Interface changes in a minibinder against a SLATT domain-containing protein

The starting design was a 73-residue minibinder whose three helices lay against a SLATT domain-containing protein from an Acidimicrobiia bacterium. All structures and binding effects described here were predicted by computation, and none is an experimental finding.

Target sequence: MRYAFLLNSVRKVLGDEATIHDAVYMWTRHKWVWPFGSAVFAGALLFAPVFGIDDWPTRTVIGAALAAVAIMAATEYRVLAQVDSGLTLLDASKIRQVATGLKEQLPRDVELSPAGGSMLASDWQVGQVRYTVPRSSENAMTRIVASRSR

Starting design: DDYDDEDEEEEELLEDLEDHIRNLENKGNTPVASSASFVLRLAKEFGLSPAQRIFLAYTVFEFFDEFGAALDD

Predicted structure:
């Protein structure tokens, strides 16, 4: 379901005449995001007693949750689309997880390589930028890589 | 054949995530486990999609990992 919405969003951005073979939803984060998240965490720890929350485990849990939300809000989201002309990078919505606009056309020989991973997502090097690809989009990324090496 | 595999896949990921959180708690990583569990519950209460809930839990794991690296500095 979400993959079909992703494909339709890419088609709307690129035009009805574009042939879309695959699309990958992914994100990247700027290095200032982590100081920002840490500041939110510290602020949440400081303000927790105002709400009657005194125990350190509960303060830590709430602080980490608020930091995660802040980091999510500061994270940049992209779609990597495979089209007939090559790979195209599009801007994406944080909320609907769909493409919203064209960002750039990537070189045909752009680097696409695995750079790590976890049970929830994998890291991929796309050119000079490292992106995190959620598991729901990982199969599409693997298909794009496989099609290029054949 | 005709059913929506995307919703089923995300539910399987949520189940795997909840199992991982229990494993962290059993290993004594209680702050990480409790924070991820709380974020998942909170996101569900606010009506976020399964994908957004998974993303927030992943971000909690990254935050603790990054926080640990910062302490080394």
């Amino acid at each position: 379901m979400r993959y079909a919405f992703l494909l339709n969003s890419v088609r709307k951005v690129l035009g009805d005449e574009a042939t879309i073979h695959d699309a990958v939803y992914m994100w990247t984060r700027h290095k200032w995001v982590w100081p920002f998240g840490s500041a939110v965490f510290a602020g949440a720890l400081l303000f927790a007693p105002v709400f009657g929350i005194d125990d350190w485990p509960t303060r830590t849990v709430i602080g980490a949750a608020l930091a995660a939300v802040a980091i999510m809000a500061a994270t940049e989201y992209r779609v990597l689309a495979q089209v007939d002309s090559g790979l195209t990078l599009l801007d994406a919505s944080k909320i609907r997880q769909v493409a919203t606009g064209l960002k750039e056309q990537l070189p045909r020989d752009v680097e696409l390589s695995p750079a790590g991973g976890s049970m929830l997502a994998s890291d991929w090097q796309v050119g000079q930028v490292r992106y995190t690809v959620p598991r729901s989009s990982e199969n599409a990324m693997t298909r794009i890589v496989a099609s290029r090496s054949r | 054949d005709d059913y929506d595999d995307e919703d089923e896949e995300e539910e399987e990921l949520l189940e795997d995530l909840e199992d991982h959180i229990r494993n962290l708690e059993n290993k004594g990583n209680t702050p990480v486990a409790s924070s991820a569990s709380f974020v998942l519950r909170l996101a569900k209460e606010f009506g976020l999609s399964p994908a957004q809930r998974i993303f927030l839990a992943y971000t909690v794991f990254e935050f603790f990992d990054e926080f640990g690296a910062a302490l080394d500095d």

Helix 3 supplied most of the interface. Its Phe55, Leu56, Thr59, Phe63 and Phe64 lay along a largely nonpolar target surface, while its Glu62 formed a salt bridge with target Arg29. Helix 2 rested Phe38 and Val39 against target Ala65, and helix 1 reached the target's N-terminus and its Met119 and Leu120 loop. Each mutant was made from, and compared with, the best design so far, termed the parent.

1. Ser34→Ala removed a hydroxyl from a helix 2 residue that only grazed target Val61. The interaction was predicted to be essentially undisturbed by this change, and the parent was kept. Alanine brushed Val61 just as lightly, and although binder Ile54 lost contact with target Leu120, the hydroxyl itself appeared to contribute little.

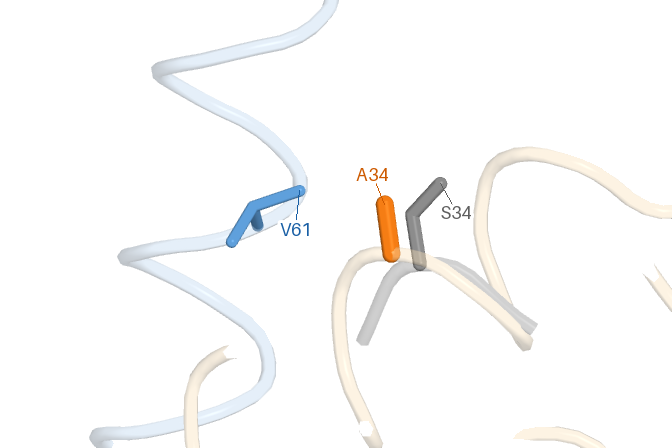
Ser34→Ala beside target Val61, with the old side chain in gray, the new one in orange and target residues in blue. Each close-up shows one of several predicted models, with close polar atoms joined by dashes; the description keeps to bonds found in a majority of the models.

2. Ser35→Ile enlarged a helix 2 residue lying at the edge of contact with target Thr60, Val61 and Ala64. The mutation compromised predicted affinity for the target. The mutant could not be placed reliably, so its contacts are unknown, but a branched side chain may have been too bulky so near the target helix.

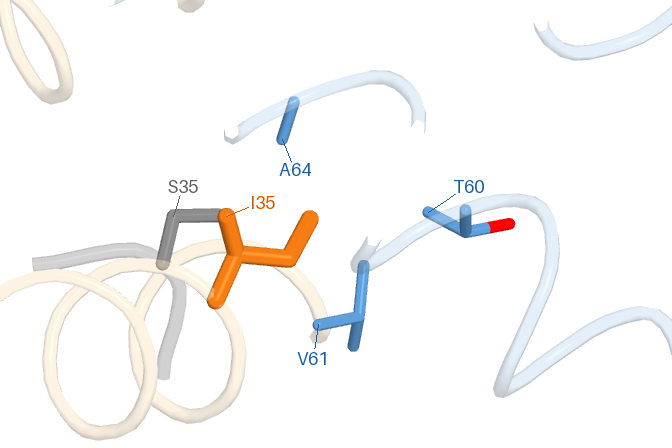
Ser35→Ile with target Thr60, Val61 and Ala64.

3. Phe55→His altered a helix 3 ring that sat against target Trp27, Met72, Thr75 and Tyr77. The binder with this change was a stronger predicted hit than the parent and replaced it. Histidine gave up Thr75, kept the other neighbours and formed a hydrogen bond to Tyr77. The site probably rewarded a ring that could both pack and engage a polar partner.

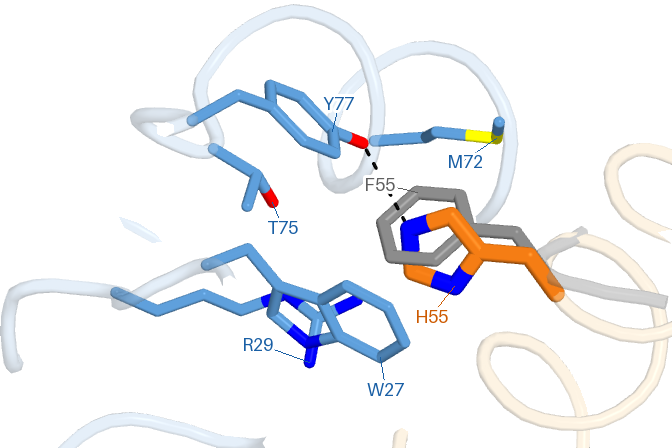
Phe55→His among target Trp27, Arg29, Met72, Thr75 and Tyr77.

4. The next mutant carried His20→Met + Leu56→Arg + Phe63→Gln + Phe64→Gln. In the parent, His20 touched target Met119; Leu56 met target Ala68, Val69 and Met72; Phe63 covered target Ser38, Phe41, Ala67 and Ile71; and Phe64 rested on target Ala64. It would seem that these changes left modelled affinity far lower. No dependable pose emerged. Making so much of helix 3's nonpolar face polar was the likely cause, though no single change could be blamed.

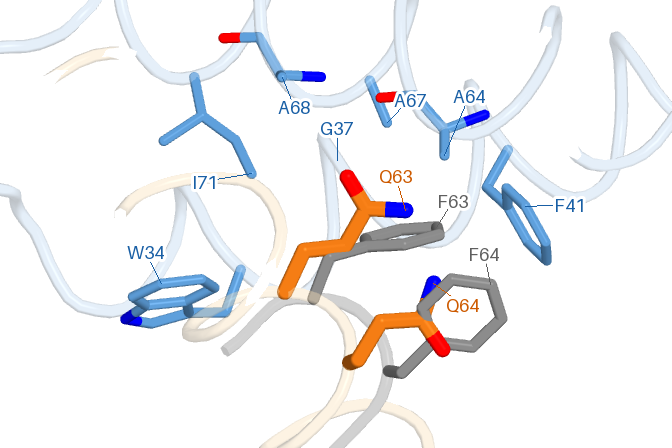
Phe63→Gln + Phe64→Gln with target residues including Phe41, Ala64, Ala67 and Ile71.

5. Asp16→Tyr + Tyr58→Trp + Thr59→Arg + Phe64→Leu replaced residues that met, respectively, target Met119 (faintly), Leu120, Ala68 with Ile71, and Ala64. Due to these changes, the computed interaction was severely undermined. The binding geometry was left uncertain. A long, charged arginine in threonine's nonpolar niche was a plausible cause, but its effect was not isolated.

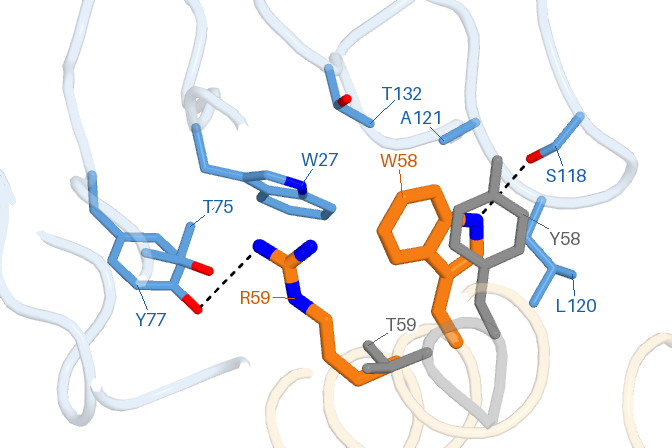
Tyr58→Trp + Thr59→Arg with target residues including Trp27, Tyr77, Leu120 and Thr132.

6. Glu62→Leu removed the helix 3 carboxylate that paired with target Arg29, at a position that also leaned on target Trp34. The mutation weakened expected affinity for the target. Leucine still reached Trp34 but offered Arg29 no polar partner, which probably outweighed a new hydrogen bond from binder Gln52 to the backbone of target Lys94.

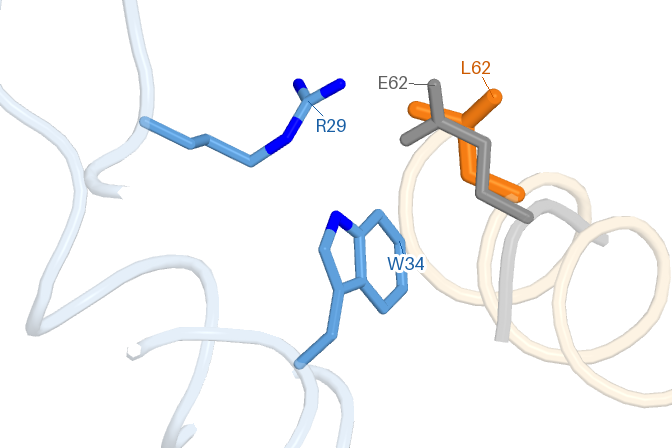
Glu62→Leu beside target Arg29 and Trp34.

7. Glu9→Leu + Glu10→Asp + Pro31→Leu spanned helices 1 and 2. Glu9 had no lasting target contact, Glu10 paired with target Arg2, and Pro31 skimmed target Thr60. This binder was computed to be a stronger hit and became the parent. Leu9 lay against target Ser136, Asp10 kept the salt bridge while hydrogen bonding to that serine, and Leu31 covered target Pro57 and Thr60. The gain plausibly came from putting underused positions to work, although their shares could not be separated.

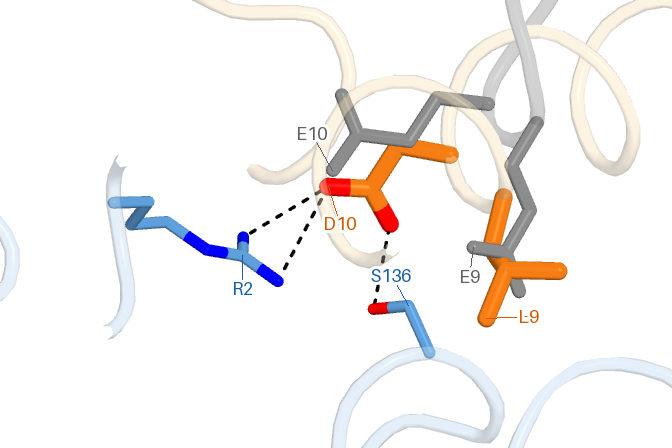
Glu9→Leu + Glu10→Asp with target Arg2 and Ser136.

8. Asp10→Glu + Asp16→Glu + Ser34→Arg lengthened three side chains. Asp10 had bonded to target Arg2 and Ser136, whereas Asp16 and Ser34 scarcely reached target Met119 and Val61, respectively. The changes seemed to leave predicted affinity about where it was, and they were not retained. Glu10 held the salt bridge but lost the hydrogen bond, and Arg34 settled against Val61. Small gains and losses may have cancelled.

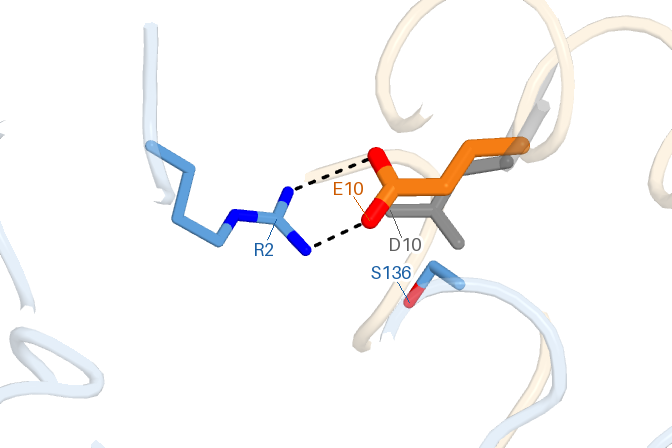
Asp10→Glu beside target Arg2 and Ser136.

9. Tyr3→Ile + Glu6→Gln + Leu17→Trp + Thr59→Val came next. Binder Tyr3 touched the target's own Tyr3; Glu6 paired with target Arg2 and touched target Tyr3, Ser136 and Ser137; Leu17 met target Leu120; and Thr59 hydrogen bonded to target Arg29 while resting on Ala68 and Ile71. Due to the combination, the modelled interaction was undermined. Trp17 added contact with target Met119, but Ile3 disengaged, Gln6 lost the salt bridge, and Val59 kept only the packing. Binder Tyr58 and Phe61 also left target Leu120. Any of these losses could have contributed.

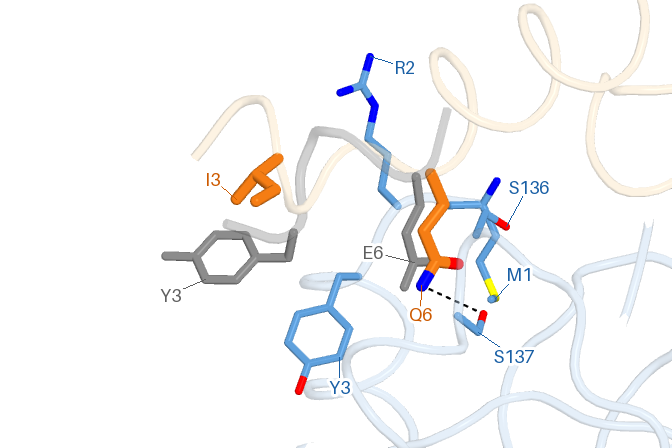
Tyr3→Ile + Glu6→Gln with target Met1, Arg2, Tyr3, Ser136 and Ser137.

10. Leu9→Gln + Phe64→Gln + Glu66→Val altered residues lying against target Ser136, Ala64 and Trp34, respectively. The mutations greatly compromised predicted affinity. No trustworthy complex was obtained. As in mutant 4, glutamine had replaced the ring at binder position 64, which cast suspicion on that change without isolating it.

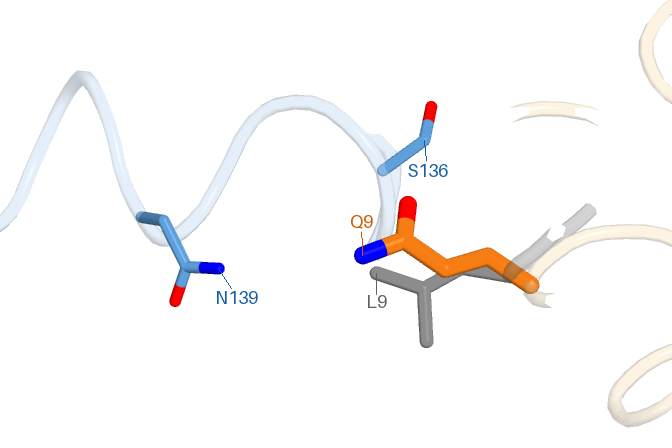
Leu9→Gln with target Ser136 and Asn139.

11. Glu6→Arg + Asp16→Tyr + Phe63→Tyr changed an acid paired with target Arg2, another that grazed target Met119, and a ring on target Phe41 and Ala67. This binder was a far weaker predicted hit than the parent. Both tyrosines gained packing, and Arg6 hydrogen bonded to target Ser136 and Ser137, but it lost the salt bridge and approached the like charge of target Arg143. Unfavorable electrostatics, or a hydroxyl in a nonpolar site, may have outweighed the added contacts.

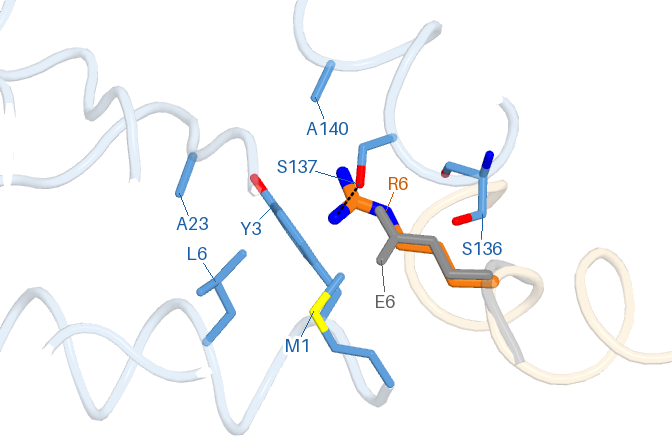
Glu6→Arg with target residues including Met1, Tyr3, Ser136 and Ser137.

12. Glu62→Gln neutralized the acid that paired with target Arg29 and touched target Trp34. It would seem that the change left computed affinity much as it was, so the parent stood. Glutamine stayed on Trp34 and hydrogen bonded to Arg29. Set beside the leucine of mutant 6, this suggested that a polar partner for the arginine mattered more here than a full charge.

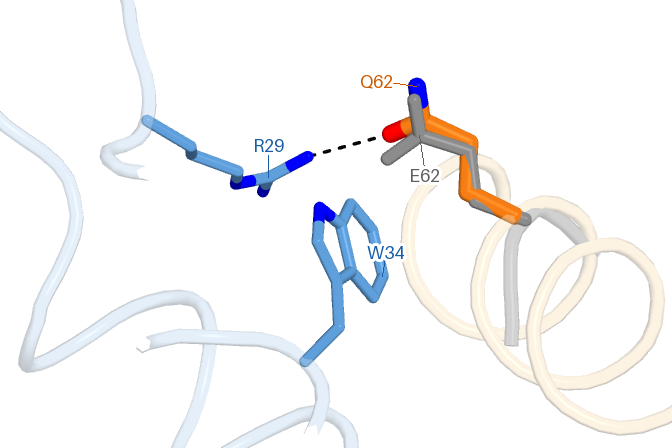
Glu62→Gln beside target Arg29 and Trp34.

13. Tyr58→Glu exchanged a helix 3 ring, in contact with target Trp27, Leu120, Ala121 and Thr132, for an acid. Due to this change, the predicted interaction was reinforced, and the mutant became the parent. Glu58 retained only Leu120 among those neighbours but formed a salt bridge with target Arg29, while binder Thr59 gained target Met72. Charge pairing was apparently worth more here than the ring's broader packing.

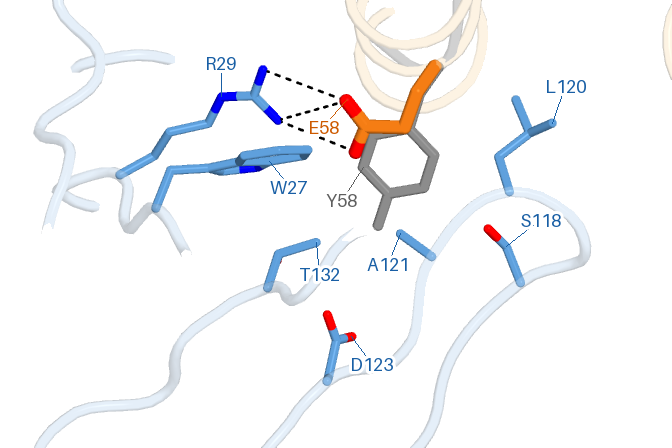
Tyr58→Glu with target residues including Trp27, Arg29, Leu120, Ala121 and Thr132.

14. Thr59→Ser took a methyl group from a residue that hydrogen bonded to target Arg29 and nestled against target Ala68, Ile71 and Met72. The mutation sharply compromised modelled affinity. Serine kept the hydrogen bond and Ala68 but lost Ile71 and Met72, and the salt bridge of binder Glu58 disappeared. The methyl probably filled a small nonpolar hollow and helped to position helix 3.

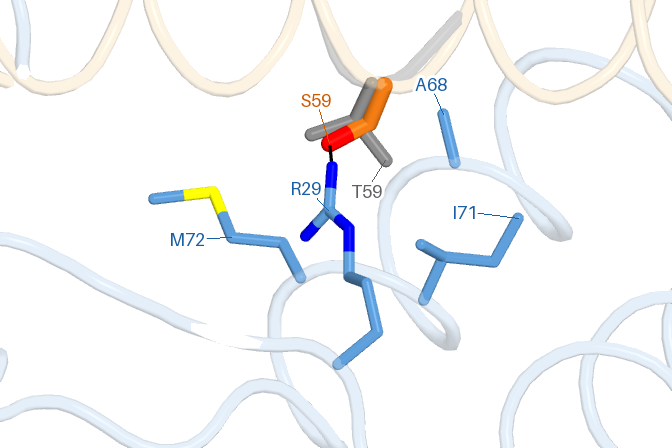
Thr59→Ser among target Arg29, Ala68, Ile71 and Met72.

15. Phe64→Thr replaced the helix 3 ring that rested on target Ala64. The resulting binder was computed to be a much weaker hit than the parent. Threonine made no persistent target contact, and the other contacts were unchanged. A large nonpolar side chain seemed necessary to reach and cover the small alanine, an inference consistent with mutants 4, 5 and 10, which also lacked this ring.

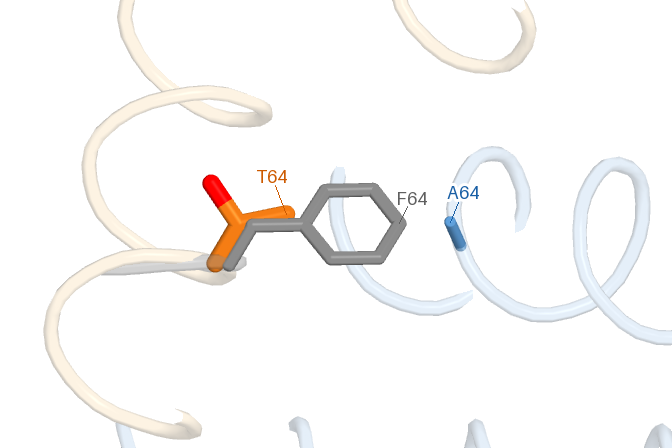
Phe64→Thr beside target Ala64.

16. Asp7→Glu + Glu18→Lys + Ser34→Ala + Asp73→Asn followed. Asp7 formed a salt bridge with target Arg2, Ser34 brushed target Val61, and the other two had no stable target contact. The changes seemed to leave predicted affinity higher, and all were carried forward. Glu7 now hydrogen bonded to the backbone of Arg2, and binder Glu6 regained target Ser137, while the other changed residues gained no contacts. These small shifts did not clearly explain the improvement, and Ser34→Ala alone had earlier been neutral.

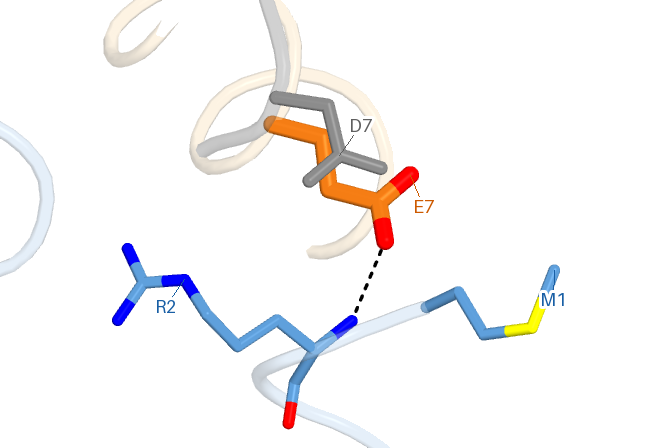
Asp7→Glu with target Met1 and Arg2.

17. Glu6→Gly + Asp16→Ser + Ala34→Ser + Glu66→Asp involved all three helices. Glu6 engaged target Arg2, Tyr3, Ser136 and Ser137; Asp16 and Ala34 lightly touched target Met119 and Val61; and Glu66 lay on target Trp34. Due to these changes, the expected interaction was badly undermined. Gly6 lost its hold, whereas the other changed positions kept their contacts. Binder Asp10 and Glu58 also lost their salt bridges. Glycine, which lacks a side chain and tends to destabilize helices, was the likeliest cause, though it was not tested alone.

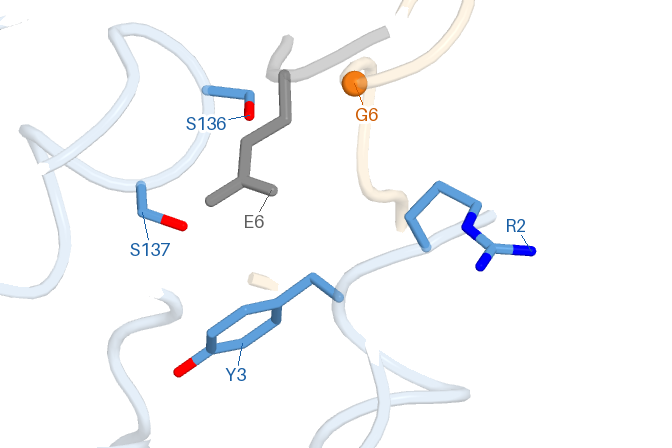
Glu6→Gly with target Arg2, Tyr3, Ser136 and Ser137.

18. Glu58→Lys reversed the charge of a residue that paired with target Arg29 and touched target Leu120. The mutation heavily compromised predicted affinity. Lysine found no steady partner, and the more distant salt bridge between binder Glu6 and target Arg2 was also lost. Repulsion from Arg29 probably replaced the earlier attraction, supporting the interpretation of mutant 13.

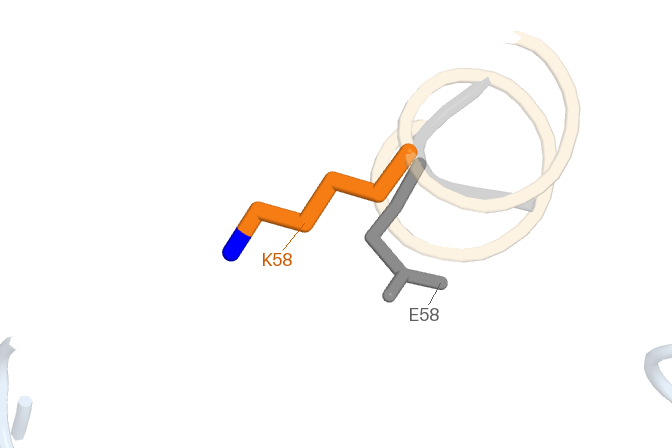
Glu58→Lys, with the parent laid onto the mutant's pose and no target residue close enough to be drawn.

The best design overall was mutant 16, which had a confidently modelled interface and was predicted to bind far better than the starting design. It combined the changes of mutants 3, 7, 13 and 16: Asp7→Glu + Glu9→Leu + Glu10→Asp + Glu18→Lys + Pro31→Leu + Ser34→Ala + Phe55→His + Tyr58→Glu + Asp73→Asn.

Final design: DDYDDEEELDEELLEDLKDHIRNLENKGNTLVAASASFVLRLAKEFGLSPAQRIHLAETVFEFFDEFGAALDN

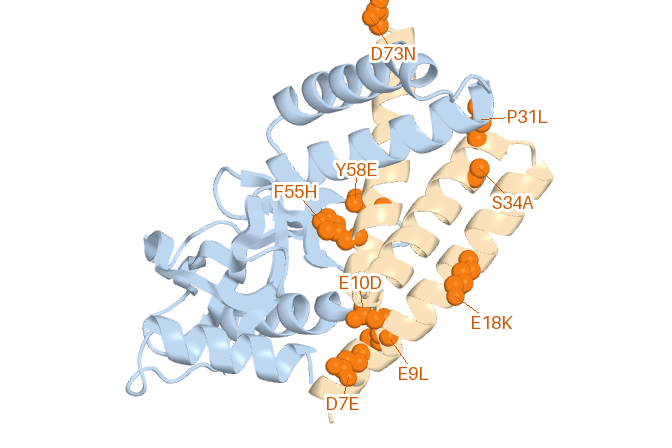
The final complex, with the target in pale blue, the binder in pale orange and side chains that differ from the start as orange spheres.

Taken together, the predictions favored a binder whose helix 3 laid Leu56, Thr59, Phe63 and Phe64 along the target's nonpolar stretch from Ala64 to Met72. Single changes supported threonine at 59 and the large ring at 64, whereas 56 and 63 were changed only in combinations. Beside this core, the predictions favored polar partners: histidine at 55 for target Tyr77, glutamate at 58 for target Arg29, and glutamate or glutamine at 62, although those two were compared before Glu58 took over the salt bridge.

On helix 1, the favored designs carried acids at 6 and 10 facing target Arg2, with leucine at 9 against target Ser136. On helix 2, they carried leucine at 31 over target Pro57 and Thr60. These preferences rested on combined changes, while binder position 34 appeared tolerant. The predictions argued against a bulky branched residue at 35, smaller side chains at 59 or 64, a purely nonpolar residue at 62, a positive charge at 58 and, less certainly, arginine or glycine at 6.